Client: The target is a HIT family protein from an Ignavibacteria bacterium, possibly just one domain of it: MSAKEKNFCGICESIELIGKNKHRFFVAELETGYIILGDRQYFRGYTVFLCKKHVTELHLLEKNFREKYFKELCFVSEAVYNCFLPHKLNYEILGNIYPHLHCHIFPRYPDDPGFKDPVWFKVSELAKSDKHIPGEDELQFLKNILLTELEKTKGIYIVNKVRF

The starting design is a 64-residue minibinder: MSDKFTDEQIEQLERAVEEIKKKYDGPLAAWLIQLVRRIIRGDEGFDKDAYADFLKKKYGIDPF

Computed backbone of the complex, before any changes:
């Protein structure tokens, strides 16, 4: 692995693209993070909450920021749940590939053949094809319904949002 | 809101679920079924006409 590849942060790159209005999956900006849809929507409503701070661990965040980050994660979770109506949400803060703090939110449905398994076997398979990448019309619809539920979420403060 | 559906609504739901399962599987099918339930139920504040139009145009599912 080259030194350049070791220094690369895909989360920081995504945040940069959001700032340039060039991130295709961007939904909304909150005070502590950015909401994007996952690029493969096999797990329908797969959403990622990116932390604005480039830190690798929860305990490295300043206390007030960390508390707000979790509060906002709960707002995002509420919107995703109400929008995609899953049986369960899976919340995953991992980061072995991109350590920059971010939380995956995976809606789970019992009808999914792999419902009882963690998502990562399926996620690895999904990465091999474009089958579940939404087309532009579908993506715009998914963003719109999620943004609508975000705007209904009591206590949320939306700093910026996707324009249609 | 009542979870009760009329007999007509049950028939609509069963027909739509059958169509969804013929065309789709996995989490996509599960989500579409929940959308159809919500469209047929007609919850206040839920734009059922917009969602029904989307289902028809994008997925070929007519919930009515």

How does it sit on the target?

Consultant: The structures and every effect on binding are computed predictions, not measurements. The binder uses its second and third helices. On helix 2, Pro27 nestles against the target's loop residues Tyr42, Phe43, Tyr109 and Asp112, and Ala30 also meets Tyr109. The binder's Trp31 lies against the target's Arg44, Phe84, Tyr109 and Leu142. Its Gln34 rests on the target's Leu85, and its Arg38 hydrogen-bonds to the backbone of the target's Asn82.

Helix 3 faces a target helix. The binder's Tyr51 covers Phe141 and Ile145 there, Phe54 leans on Phe141, and Lys58 lies along Glu138. The binder's Tyr59 hydrogen-bonds to the target's Arg44 and Glu138. This design is the first baseline, and each round is compared with the best design so far.

Client: True or false: with F54E, the binder is predicted to bind less well than the baseline.

Consultant: True. Phe54 on helix 3 puts its ring against the target's Phe141, while the glutamate variant has no reliable placement on the target. Trading an aromatic surface for a negative charge, near the target's acidic Glu138, is a plausible cause.

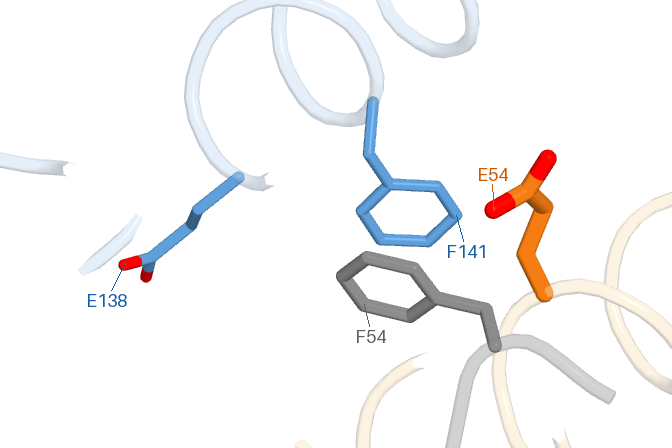
F54E beside the target's Glu138 and Phe141, with the old side chain gray, the new one orange and target residues blue. Only one of the repeated predictions is pictured each time, with dashes for its possible hydrogen bonds; the discussion ignores those that don't recur across predictions.

Client: Does P27Y make this a weaker binder in the predictions?

Consultant: Yes, weaker. Compact Pro27 fits against the target's Tyr42, Phe43, Tyr109 and Asp112, and with tyrosine the docking becomes uncertain. The large ring may not fit among those loops, and proline's backbone rigidity is lost too.

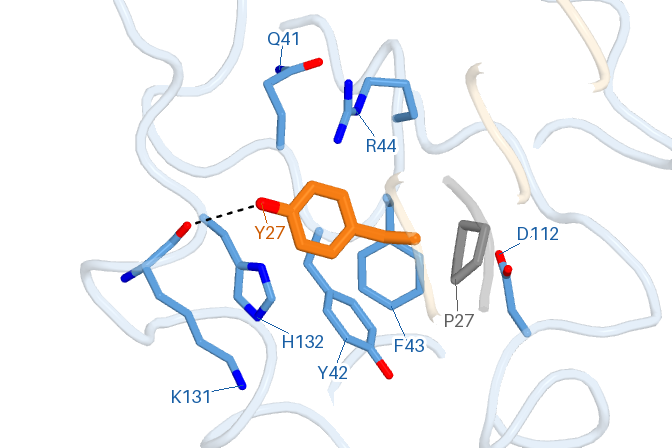
P27Y with target residues including Tyr42, Phe43, Arg44 and Asp112.

Client: How does Y51W alter the modelled interaction?

Consultant: It diminishes it. Tyr51 on helix 3 spans the target's Phe141 and Ile145, but no dependable complex emerges with tryptophan. Both are aromatic, so shape may matter here, with the double ring too bulky for the spot.

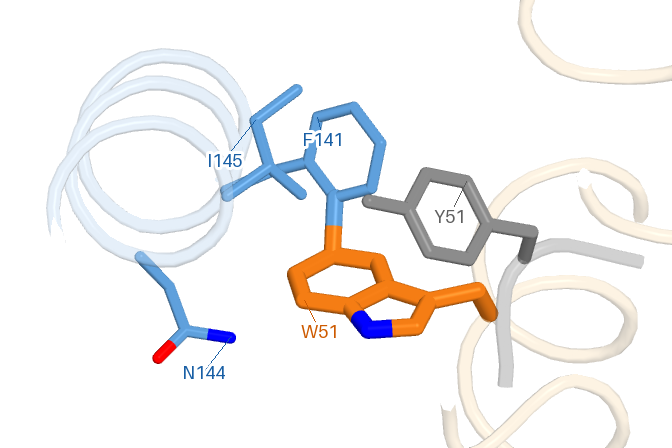
Y51W near the target's Phe141, Asn144 and Ile145.

Client: Is W31Q a predicted gain or loss for binding?

Consultant: Seemingly a loss. Trp31 on helix 2 reaches the target's Arg44, Phe84, Tyr109 and Leu142, and the glutamine variant finds no convincing fit. A smaller, polar side chain probably cannot replace that broad ring on a largely hydrophobic patch.

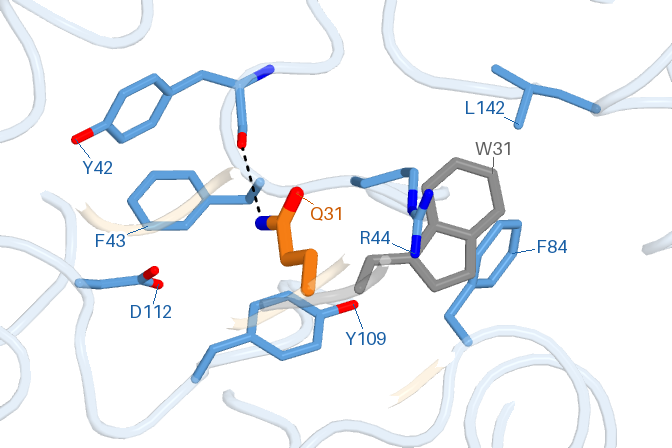
W31Q among target residues including Arg44, Phe84, Tyr109 and Leu142.

Client: Is F54K predicted to bind more strongly?

Consultant: No, it appears to bind more weakly. The ring contact with the target's Phe141 is given up, and the binder's position becomes doubtful. With both charges faring poorly at 54, the missing ring looks like the shared problem.

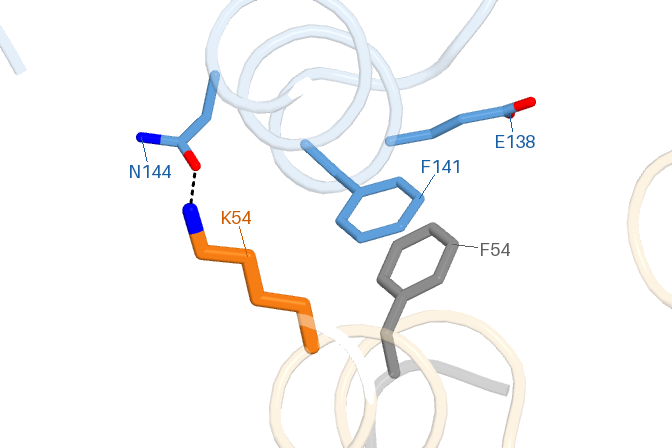
F54K near the target's Glu138, Phe141 and Asn144.

Client: Is P27E+A30D expected to weaken or strengthen the grip?

Consultant: To weaken it. In the baseline both helix 2 residues touch the target's Tyr109, and Pro27 also meets its Asp112. The variant cannot be placed with any certainty. Two new acids near that aspartate could be repelled, though neither edit can be blamed individually.

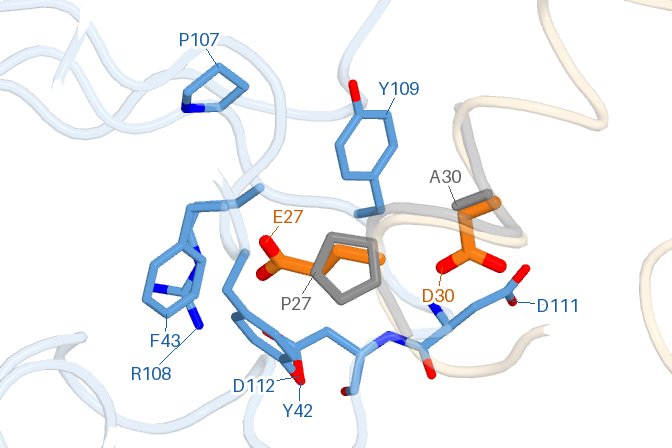
P27E+A30D overlaid on the baseline's pose, with target residues including Tyr42, Phe43, Tyr109 and Asp112.

Client: True or false: with Y59R, predicted binding falls below the baseline's.

Consultant: True. Tyr59 on helix 3 hydrogen-bonds to the target's Arg44 and Glu138, whereas the arginine variant has no trustworthy binding mode. Arginine could in principle pair with the glutamate, but it removes a ring and brings positive charge near Arg44.

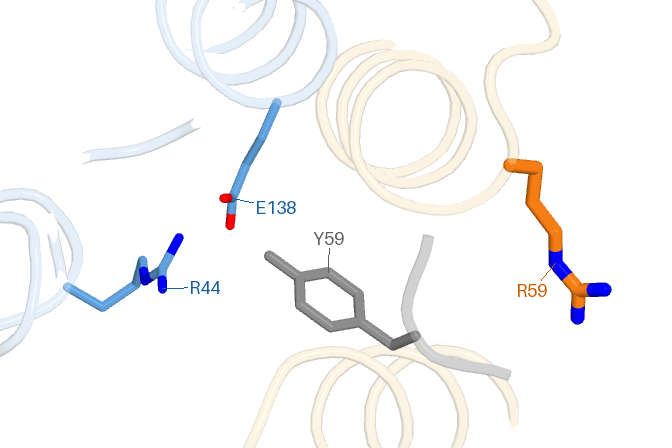
Y59R overlaid on the baseline's pose, with the target's Arg44 and Glu138.

Client: Does Y59Q make the binder weaker, as modelled?

Consultant: Yes, and again the docking is unresolved. Glutamine is neutral and can form hydrogen bonds, yet it does not stand in for tyrosine beside the target's Arg44 and Glu138. That suggests the ring's bulk or rigidity matters.

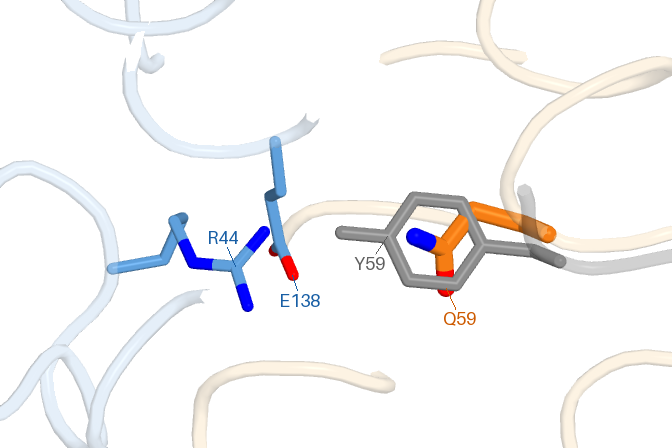
Y59Q beside the target's Arg44 and Glu138.

Client: What does F54S do to the predicted interaction?

Consultant: It diminishes it, leaving no well-defined complex. Serine is probably too short to cover the target's Phe141 as Phe54 does. Acidic, basic and small polar replacements all lose ground here, consistent with a need for a ring.

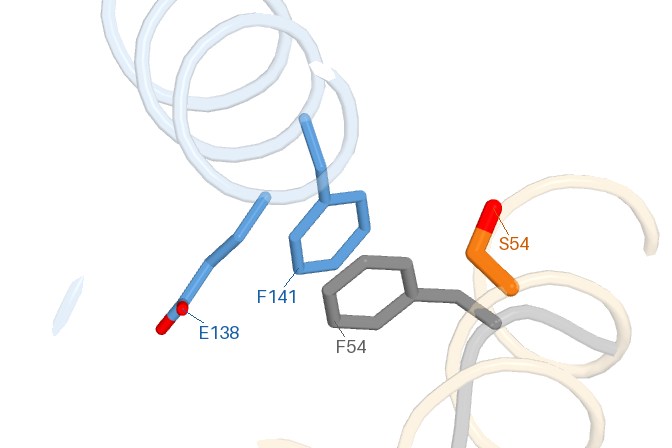
F54S near the target's Glu138 and Phe141.

Client: Does W31D+G45W come out as a gain or a loss for binding?

Consultant: A predicted loss. In the baseline, Trp31 lies on the target's hydrophobic patch, while Gly45, in a binder loop, only grazes the target's Lys152. The variant has no credible placement. Given W31Q, losing Trp31 could be enough, but replacing a flexible loop glycine may also hurt.

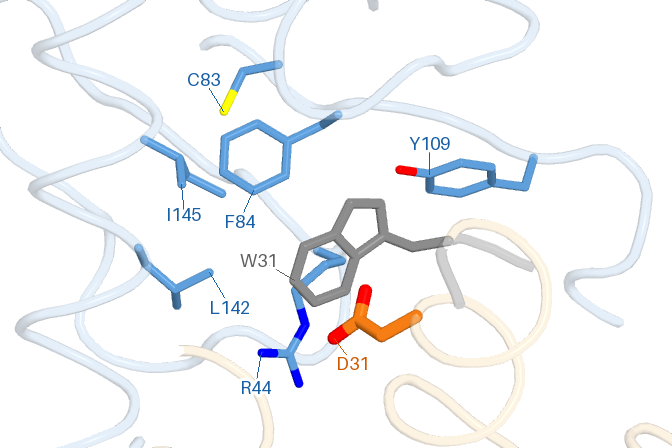
W31D overlaid on the baseline's pose, with target residues including Arg44, Phe84, Tyr109 and Leu142.

Client: Is V17I+F54Y predicted to bind more strongly?

Consultant: No, it appears to bind more weakly, with an uncertain pose. Val17 on helix 1 has no lasting contact with the target, and tyrosine retains the kind of ring Phe54 offers the target's Phe141. The contacts do not explain this result or single out either edit. The baseline is still the starting design.

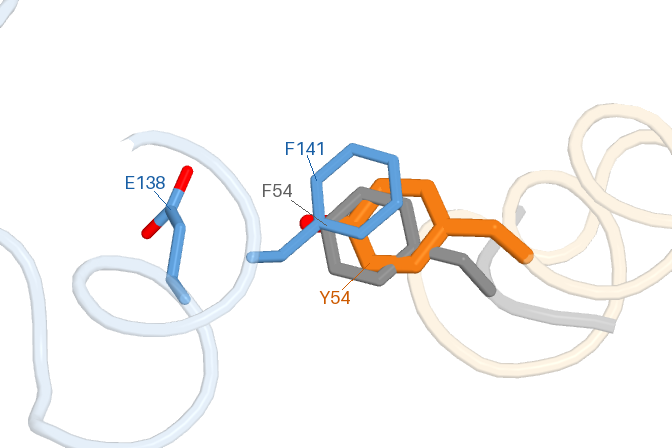
F54Y beside the target's Glu138 and Phe141.

Client: Is A50L expected to weaken or strengthen the grip?

Consultant: To strengthen it, so A50L joins the baseline. Neither alanine nor leucine at this helix 3 position touches the target consistently, so direct contacts do not account for the gain. Leucine might steady the binder's own helix, but that is conjecture.

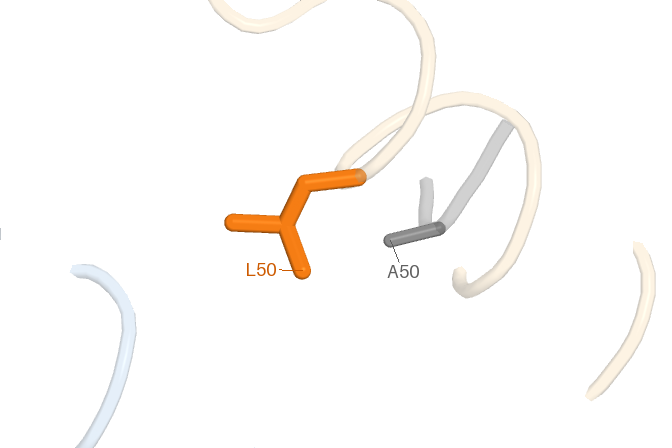
A50L, with no target residue close enough to be drawn.

Client: True or false: with A30S+F54Y, the binder is predicted to bind less well than this baseline.

Consultant: False; it is predicted to bind better, and both edits are carried forward. Ser30 keeps alanine's contact with the target's Tyr109 and adds a hydrogen bond to its Asp112, a natural partner for a small hydroxyl. Tyr54 stays against the target's Phe141, which the binder's Leu50 now reaches as well. The credit cannot be divided between the edits. F54Y also appears in a losing pair, so its company may matter.

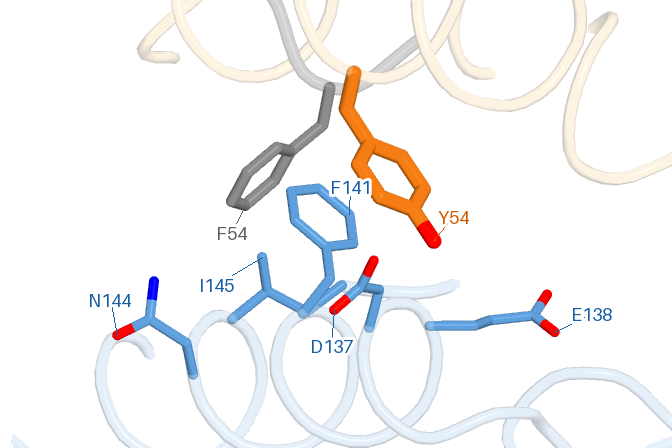
F54Y with target residues including Glu138, Phe141 and Ile145.

Client: Does V17I alone make this a weaker binder in the predictions?

Consultant: No, binding is about the same, and the baseline keeps Val17. Neither side chain on helix 1 engages the target steadily. Isoleucine is tolerated alongside Tyr54 here, which hints that the earlier V17I+F54Y loss depends on the rest of the sequence.

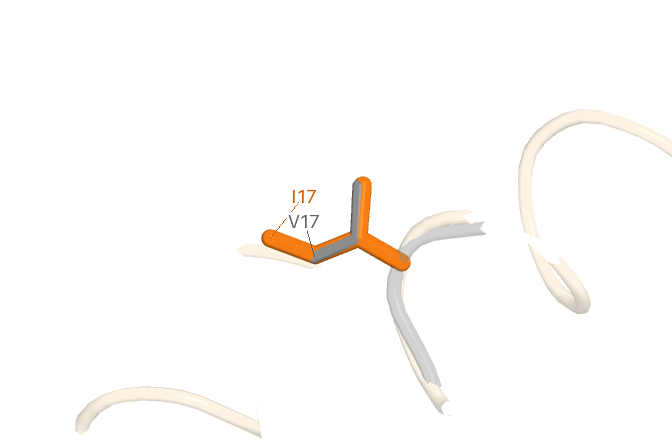
V17I, with no target residue near enough to be shown.

Client: How does L28W change the modelled interaction?

Consultant: It diminishes it greatly, so the edit is dropped. Leu28 on helix 2 only brushes the target's Arg44, yet with tryptophan the binder has no reliable placement. The big ring may crowd the interface or disturb the binder's own packing. A light contact need not mean spare room.

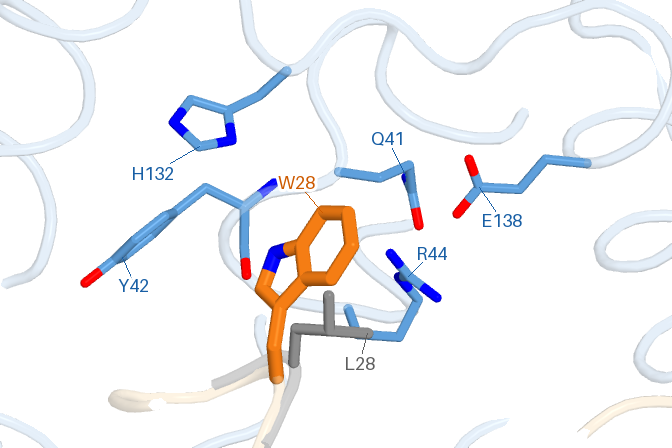
L28W among target residues including Tyr42, Arg44 and Glu138.

Client: Is Y59W a predicted gain or loss?

Consultant: Seemingly a gain, and it enters the baseline. Tyr59 at this stage hydrogen-bonds only to the target's Glu138. Trp59 gives up that bond and just skims Arg44 and Glu138. Meanwhile the binder's Tyr54 now lies against Glu138 and hydrogen-bonds to it, and its Leu28 settles onto Arg44. The benefit may come through these neighbors. Unlike arginine and glutamine, tryptophan also keeps an aromatic ring at 59.

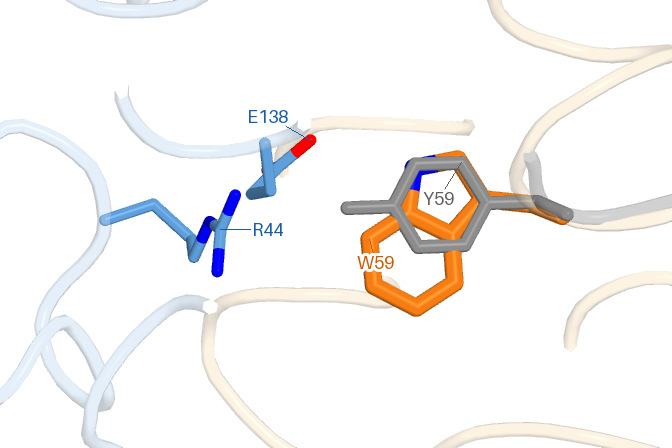
Y59W beside the target's Arg44 and Glu138.

Client: Which design is best overall?

Consultant: The one carrying A30S+A50L+F54Y+Y59W. It is predicted to bind far better than the start, with a confidently modelled interface: MSDKFTDEQIEQLERAVEEIKKKYDGPLASWLIQLVRRIIRGDEGFDKDLYADYLKKKWGIDPF

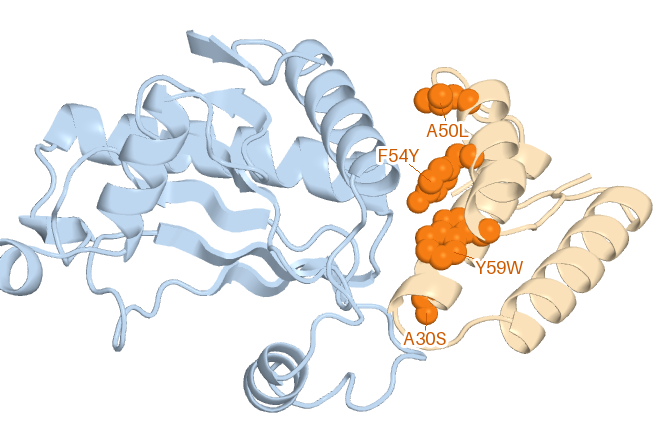
The whole final complex, with the target pale blue, the binder pale orange and side chains that differ from the start as orange spheres.

Client: What does this target want from a binder?

Consultant: On helix 2, the predictions favor compact Pro27 against the target's aromatic loop residues, Leu28 on its Arg44, and a small residue at 30, where serine can bond to its Asp112. They favor tryptophan at 31, which ends up against the target's Arg44, Phe84, Leu142 and Ile145 and hydrogen-bonds to the Cys83 backbone. The binder's Gln34 and Arg38 rest on the target's Leu85, though no round tests them.

On helix 3, they favor surrounding the target's Phe141 with Leu50, Tyr51 and a ring at 54. The target's Glu138 takes a hydrogen bond from Tyr54 and contact from Lys58. Position 59 does best with an aromatic residue, especially tryptophan, despite little direct contact.

The predictions disfavor bulkier rings at 27, 28 and 51, acids placed together at 27 and 30, and non-aromatic polar or charged side chains at 31, 54 and 59.